Scientist: The target is a bacterial Swt1-like HEPN domain-containing protein, possibly just one domain of it, and the binder is a 74-residue minibinder.

Target: MPSVSDFRTYAFDRARVEAAGRIIGSRVYWKLYAIENLLRVLVHSVLTAQAGANWWNVAVDPKLRQRVADRMKEYTSHPWHSTPGKHDVYYTFLSDLSKIITANSHLFKPIIPDIDQWVARIEQVRLPRNIVGHMNWPSTTDRQRIDVCHADLQQLVQQVASQGVPLSVP

Starting design: MSEDEDDREFELDVMKRMTRSWFEKRVAAGEPATEEDFRAFMNREAIGFSHYSPEVRAELEAFFRELREEHRRR

Backbone model:
């Protein structure tokens, strides 16, 4: 649905482009940043507890590991630039995290019995995240999906912590 | 299979896993699991479910009916 903040619905004005960027940044993007990185922490923490420190190599599908390795090549080929992070998980997309969780649902269920419901909630955000991640304007429905997932994920973090699983930064 | 087709197939599998988990919890609690209950559940968990393609909605509804039939036969 069009929005008064979506610069594309008006004649060109540099200020409208910048204002649109500020709105996405302040109201939408930071929630996506939180969703994806809290999920990285949760996946890392749960799989470390359930499969050990080397979970990336023992619990992640080889095709997915190869896709991540391919993404890493851009950064290893340009070592004068910073990287997304030191752990492989920082090269994953939201969709990769959903696939890792689903493939290892048996390891998540003792801690998160409703893990299938959580993956479904996260999957609702995949396309909205791609829209915003490619610097495009999200619909009202996309923003609702992001808002709900963000709020729910805060509760999931609390639930995991209450189970005694150490939450650690990868 | 293309990455887009893999992602679509994965998303559908995720929705089916969620549906089964919800259904099994309602049965275990002795709560009704009518078609109206299913649609209400999907609208809560899948924002904009009414805007999904007719094919996807039909497949998820058929899957739900299979779950009810399996349970009724137990």
């Amino acid at each position: 649905m069009p929005s008064v903040s979506d610069f594309r619905t008006y004649a060109f004005d540099r200020a409208r482009v910048e204002a649109a960027g500020r709105i996405i940044g302040s109201r939408v993007y930071w929630k996506l940043y939180a969703i994806e990185n809290l999920l990285r922490v949760l996946v890392h923490s749960v799989l470390t507890a359930q499969a050990g420190a080397n979970w990336w190599n023992v619990a992640v599908d080889p095709k997915l590991r190869q896709r991540v390795a391919d993404r890493m090549k851009e950064y290893t080929s340009h070592p004068w630039h910073s990287t997304p992070g030191k752990h492989d998980v920082y090269y994953t997309f939201l969709s990769d995290l959903s696939k890792i969780i689903t493939a290892n649902s048996h390891l998540f269920k003792p801690i998160i019995p409703d893990i299938d419901q959580w993956v479904a909630r996260i999957e609702q955000v995949r396309l909205p995240r791609n829209i915003v991640g490619h610097m495009n304007w999200p619909s009202t429905t996309d923003r609702q999906r992001i808002d709900v997932c963000h709020a729910d994920l805060q509760q999931l973090v609390q639930q995991v912590a209450s189970q005694g699983v150490p939450l650690s930064v990868p | 299979m293309s990455e887009d087709e893999d992602d679509r197939e994965f998303e559908l599998d995720v929705m089916k896993r969620m549906t089964r988990s919800w259904f099994e919890k309602r049965v275990a609690a002795g709560e009704p699991a009518t078609e109206e209950d299913f649609r209400a559940f999907m609208n809560r968990e899948a924002i904009g479910f009414s805007h999904y393609s007719p094919e996807v909605r039909a497949e998820l509804e058929a899957f739900f009916r299979e779950l009810r039939e399996e349970h009724r036969r137990r």

What is the site like?

Colleague: It is a mostly helical surface, mixing charged, polar and small nonpolar side chains. Every structure and binding outcome here comes from computation, not from experiment. The starting design has no reliable predicted position on the target. Each candidate is compared with the working design, the best one so far.

Scientist: What happens with binder glutamate 45 to tyrosine, in helix 2, and tyrosine 52 to serine, in a loop?

Colleague: The candidate is a poorer predicted binder. An acid becomes aromatic and a ring gives way to a small hydroxyl side chain, but neither design docks convincingly, so contacts offer no explanation.

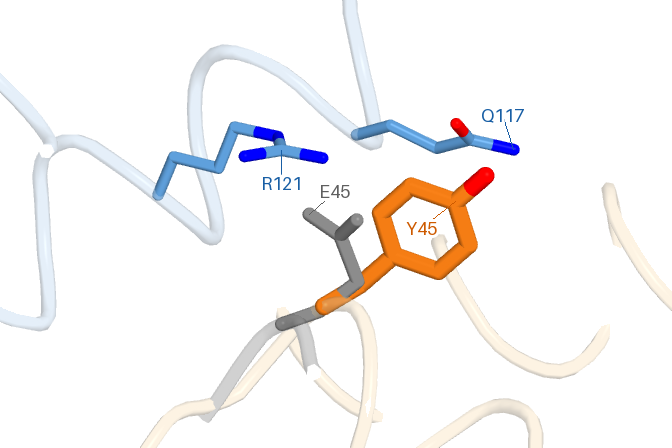
Glutamate 45 to tyrosine near target Gln117 and Arg121, with the old side chain gray, the new one orange and target residues blue. These views use one predicted model apiece and draw its polar contacts as dashes; some don't hold up in repeat predictions, and the text doesn't count them.

Scientist: And glutamate 9 to arginine, in helix 1, with glutamate 45 to asparagine?

Colleague: That too is a poorer predicted binder. The pair makes the binder less negative, but its placement stays uncertain.

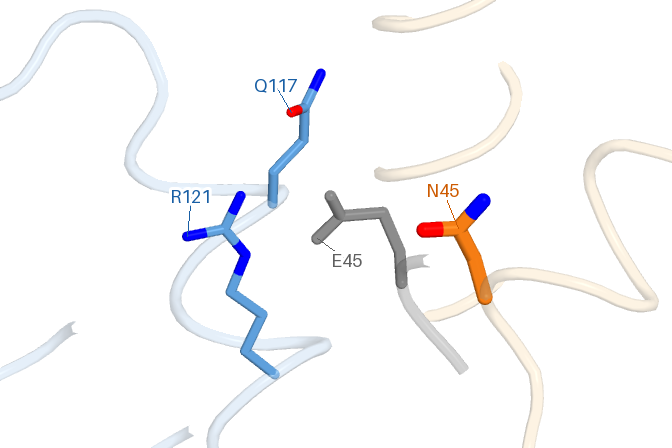
Glutamate 45 to asparagine, with target Gln117 and Arg121.

Scientist: How about phenylalanine 10 to aspartate, in helix 1, and isoleucine 47 to threonine, in the loop?

Colleague: They give a poorer predicted binder. Both trade hydrophobic surface for polar groups, which might leave less to bury, though there is no dependable pose to check.

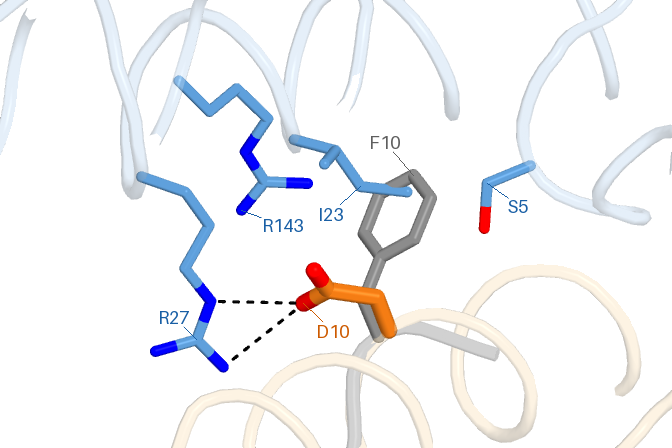
Phenylalanine 10 to aspartate, the old binder laid onto the new pose, with target Ser5, Ile23, Arg27 and Arg143.

Scientist: Arginine 17 to glutamine, in helix 1, with phenylalanine 41 to isoleucine, in helix 2?

Colleague: The result is a poorer predicted binder. A positive charge and an aromatic ring go, and the docking remains too doubtful to say which matters.

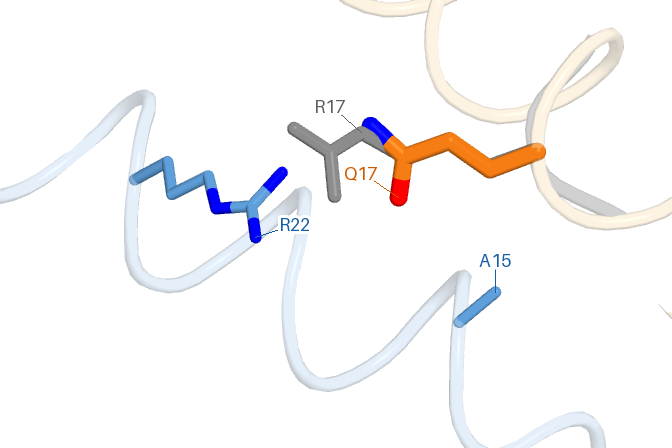
Arginine 17 to glutamine, the old binder laid onto the new pose, with target Ala15 and Arg22.

Scientist: What about glutamate 45 to tyrosine, this time with isoleucine 47 to tryptophan?

Colleague: Again a poorer predicted binder. Large rings offer more surface to bury, yet these do not settle the binder onto the target.

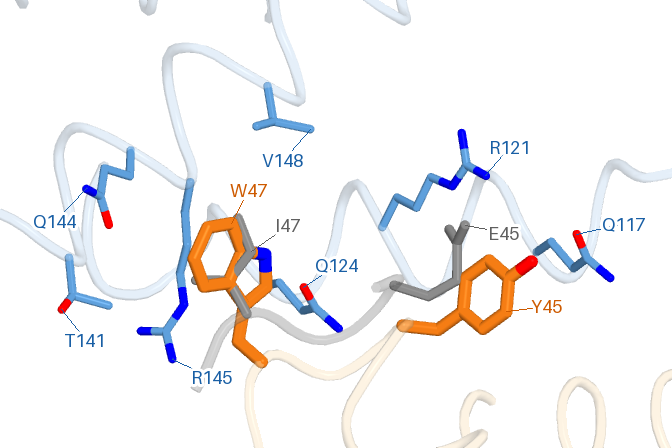
Isoleucine 47 to tryptophan and glutamate 45 to tyrosine, with target residues including Gln117, Gln124 and Arg145.

Scientist: Phenylalanine 10 to glutamate, plus glycine 48 to glutamate in the loop?

Colleague: This candidate is a poorer predicted binder. It adds negative charge and gives up a flexible glycine, with no trustworthy interface emerging.

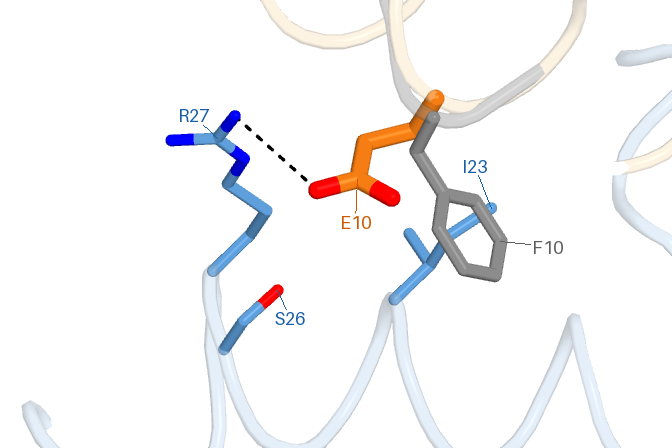
Phenylalanine 10 to glutamate, the old binder laid onto the new pose, with target Ile23, Ser26 and Arg27.

Scientist: And aspartate 7 to phenylalanine, in helix 1, with tyrosine 52 to tryptophan?

Colleague: Those make a poorer predicted binder. Despite the extra aromatic bulk, where it would sit is still unclear.

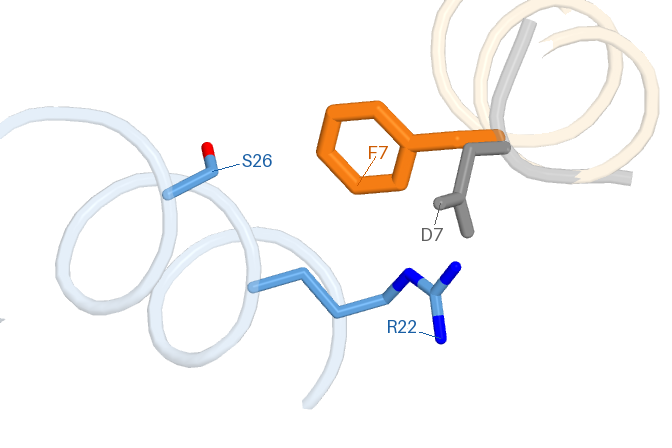
Aspartate 7 to phenylalanine, the old binder laid onto the new pose, with target Arg22 and Ser26.

Scientist: What if phenylalanine 10 to glutamate comes with isoleucine 47 to valine?

Colleague: It is a poorer predicted binder. Both replacements reduce hydrophobic surface, but without credible contacts the cause is open. The starting sequence remains the working design.

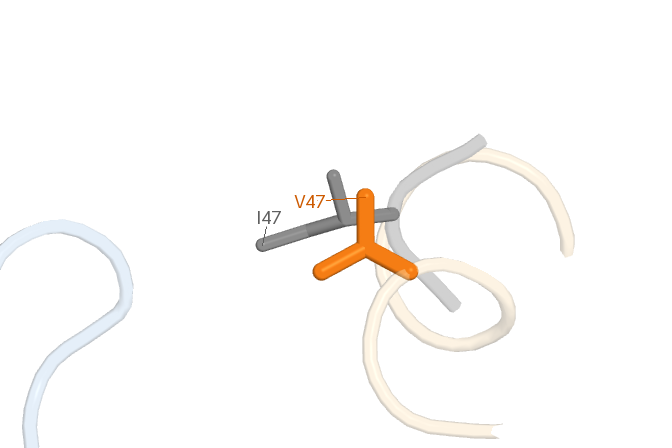
Isoleucine 47 to valine, the old binder laid onto the new pose, with no target residue close enough to draw.

Scientist: What about methionine 15 to phenylalanine, in helix 1, and alanine 46 to valine, in the loop?

Colleague: This is a far better predicted binder, and it becomes the working design. A defined pose appears, in which binder Phe15 rests against target Ala120 and Gln124, and binder Val46 also leans on Gln124. A rigid ring and a branched side chain plausibly cover the small alanine and the glutamine's carbon chain well. The replacements arrive together, so neither gets sole credit.

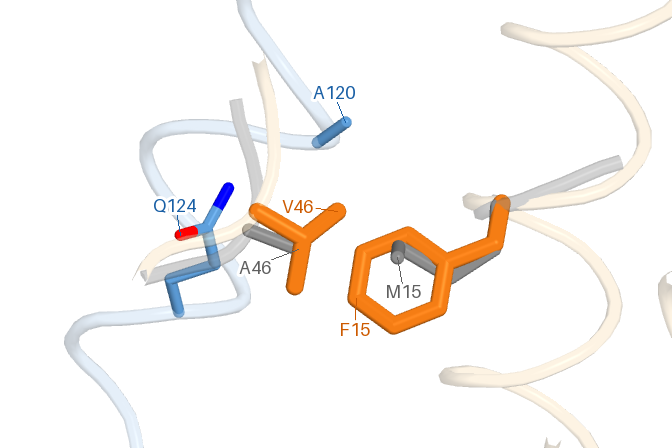
Methionine 15 to phenylalanine and alanine 46 to valine, with target Ala120 and Gln124.

Scientist: From there, glutamate 11 to glutamine, in helix 1, and histidine 51 to glutamate, in the loop?

Colleague: A better predicted binder, and both are carried forward. Binder Glu11 lies against target Glu123, putting negative charges side by side. Gln11 keeps the packing and hydrogen-bonds to Glu123 instead. Position 51 has no lasting target contact either way, so relief of that repulsion is the likelier reason, although it is not isolated.

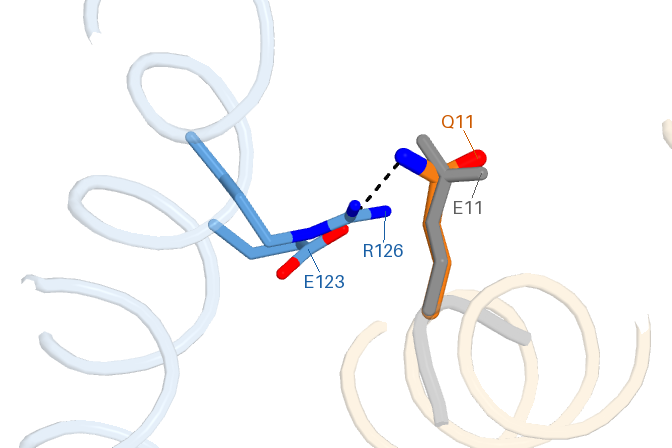
Glutamate 11 to glutamine, with target Glu123 and Arg126.

Scientist: How do aspartate 6 to glutamate and valine 14 to alanine fare, both in helix 1?

Colleague: They yield a better predicted binder, the new working design. Binder Val14 sits against target Val119, Ala120 and Glu123, whereas Ala14 only grazes those and Asp116. Binder Phe10 gains contact with target Val119, while binder Arg17 loses its packing against target Thr102. Position 6 holds no consistent contact before or after. Perhaps the smaller alanine lets the helix seat differently, but the contacts don't clearly explain the gain.

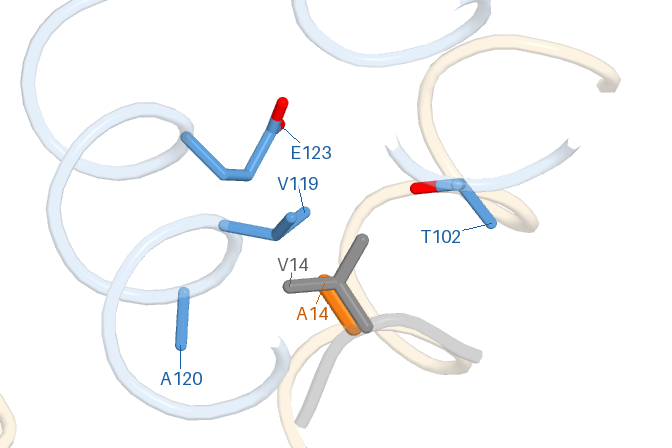
Valine 14 to alanine, with target Thr102, Val119, Ala120 and Glu123.

Scientist: Aspartate 13 to leucine, in helix 1, with glutamate 35 to aspartate, in helix 2?

Colleague: The candidate is a better predicted binder, so both stay. Binder Asp13 has no regular partner, and Leu13 just brushes target Thr102. Position 35 forms no stable contact in either form. Elsewhere, binder Glu3 now lies against target Arg67 and forms a salt bridge with Arg71, though it also nears the like-charged Asp96. The gain may be indirect, with leucine favoring a helix more than aspartate does and steadying this end of the binder.

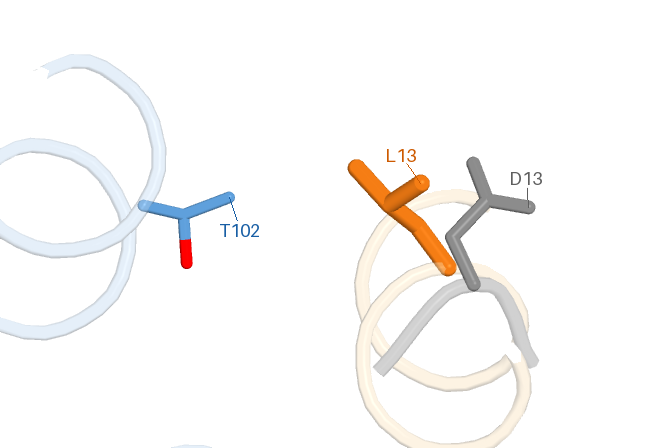
Aspartate 13 to leucine, with target Thr102.

Scientist: What about phenylalanine 10 to glutamine and alanine 14 to lysine?

Colleague: That gives a far poorer predicted binder. In the working design, binder Phe10 nestles among target Ser98, Lys99, Thr102 and Val119, and Gln10 keeps none of this. Binder Ala14 by now rests on target Glu123. Lys14 forms a salt bridge with it, hydrogen-bonds to Ser98 and touches Val119, but also approaches the positive Arg126. Binder Glu51 gains a hydrogen bond to target Thr141, while binder Glu3 loses its contacts. The new polar bonds apparently cannot make up for what is lost.

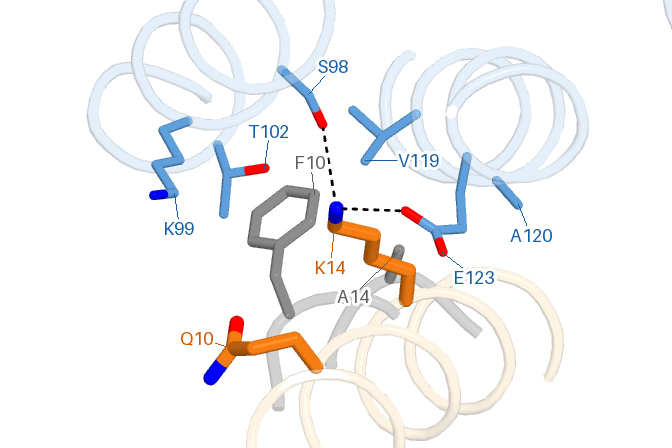
Alanine 14 to lysine and phenylalanine 10 to glutamine, with target Ser98, Lys99, Thr102, Val119, Ala120 and Glu123.

Scientist: And alanine 14 to methionine with tyrosine 52 to phenylalanine?

Colleague: A far poorer predicted binder results, and it no longer docks reliably. Before the change, binder Ala14 meets target Glu123 and binder Tyr52 skims target Arg145. Methionine, like lysine, may be too long for position 14, but the missing tyrosine hydroxyl could also matter.

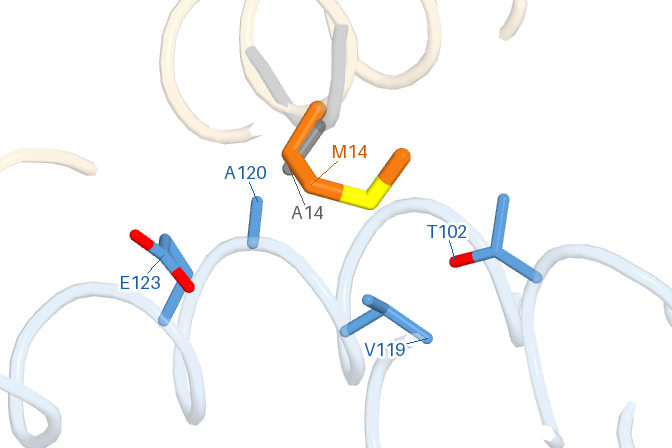
Alanine 14 to methionine, with target Thr102, Val119, Ala120 and Glu123.

Scientist: Phenylalanine 10 to histidine, together with phenylalanine 15 to alanine?

Colleague: This one is a poorer predicted binder. Binder His10 still fits against target Ser98, Lys99 and Thr102 and hydrogen-bonds to Thr102 and Glu123, but gives up Val119, which binder Ala14 picks up. Ala15 loses the ring's contact with target Ala120 and Gln124, and binder Val46 also leaves Gln124. Binder Gln11 shifts its hydrogen bonding from the target's Glu123 side chain to that residue's backbone and Arg126, while binder Asp7 loses its salt bridge to Arg126. I suspect the lost packing around Gln124, though histidine may share the cost.

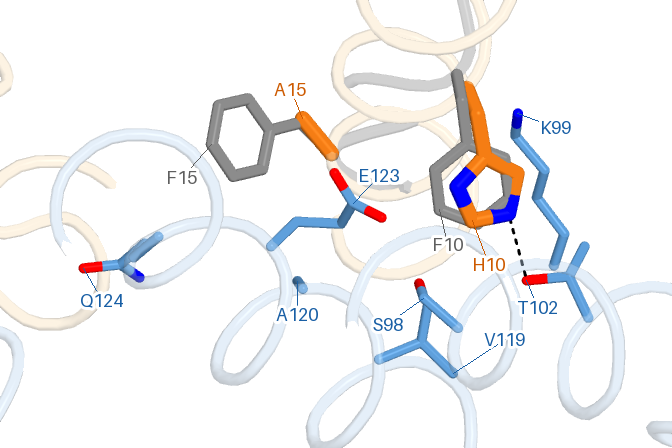
Phenylalanine 10 to histidine and phenylalanine 15 to alanine, with target residues including Thr102, Val119, Ala120, Glu123 and Gln124.

Scientist: What about glutamate 6 to aspartate and phenylalanine 10 to isoleucine?

Colleague: Together they make a far poorer predicted binder. In the working design, binder Glu6 now forms salt bridges with target Lys63, Arg67 and Lys99, while the shorter Asp6 hardly reaches Lys99. Ile10 loses the ring's snug fit and makes only glancing contact with target Lys99, Glu123 and Arg126. Binder Glu3 loses its contacts too. Reach and shape seem to count here, beyond charge or hydrophobicity.

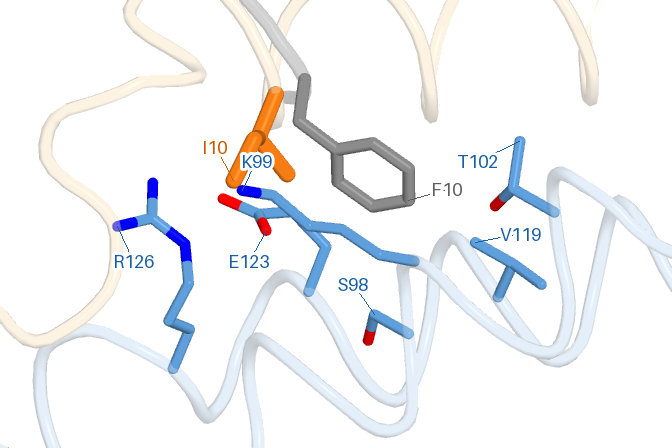
Phenylalanine 10 to isoleucine, with target Ser98, Lys99, Thr102, Val119, Glu123 and Arg126.

Scientist: And phenylalanine 38 to tyrosine, in helix 2, with serine 50 to glutamate, in the loop?

Colleague: It is about as good a predicted binder, and the working design stands. Neither position engages the target consistently before or after, which probably explains the tolerance. Binder Ala14 loses its contact with target Glu123 at no evident cost.

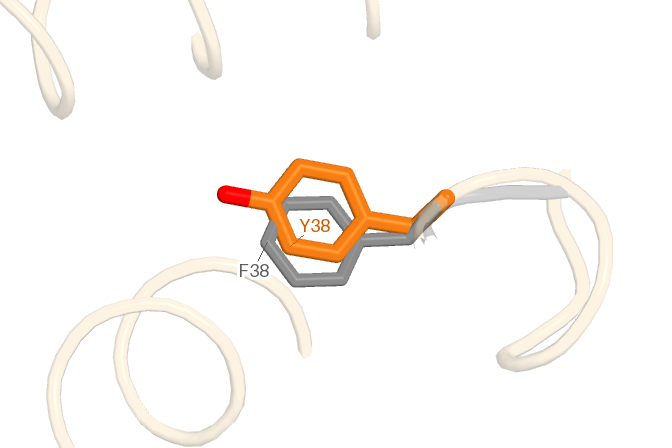
Phenylalanine 38 to tyrosine, with no target residue close enough to draw.

Scientist: Which design is best overall?

Colleague: The working design, with Glu6, Gln11, Leu13, Ala14, Phe15, Asp35, Val46 and Glu51 as its replacements. It is a far better predicted binder than the start, and its modelled interface is confident.

Final design: MSEDEEDREFQLLAFKRMTRSWFEKRVAAGEPATDEDFRAFMNREVIGFSEYSPEVRAELEAFFRELREEHRRR

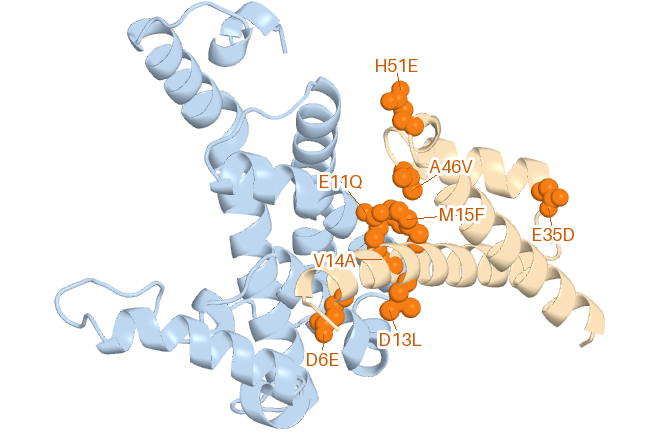
The whole final complex, target pale blue and binder pale orange, with side chains that differ from the start as orange spheres.

Scientist: So what does this target want from a binder?

Colleague: The predictions favor a helix that begins with acids: binder Glu3, Glu6 and Asp7 facing the target's basic Lys63, Arg67, Arg71, Lys99 and Arg126. They favor aromatic rings at binder position 10, against target Ser98, Lys99, Thr102 and Val119, and at 15, against Ala120 and Gln124. Between them, a neutral hydrogen-bonding residue at 11 suits target Glu123, and 14 seems best kept small. Further along, binder Arg17 pairs with target Asp116 and Ser105, and binder Met18 covers Gln117 and Ala120.

A second patch uses binder Glu45 to hydrogen-bond with target Gln117, and branched hydrophobic residues beside it: Val46 on target Gln124, and Ile47 on Gln144, Arg145 and Val148. The backbone at binder 45 and 47 also hydrogen-bonds to Gln124.

The predictions argue against an acid at 11, long side chains at 14, losing the ring at 10 or 15, and shortening the acid at 6. Since the replacements come in pairs, each of these preferences is an inference.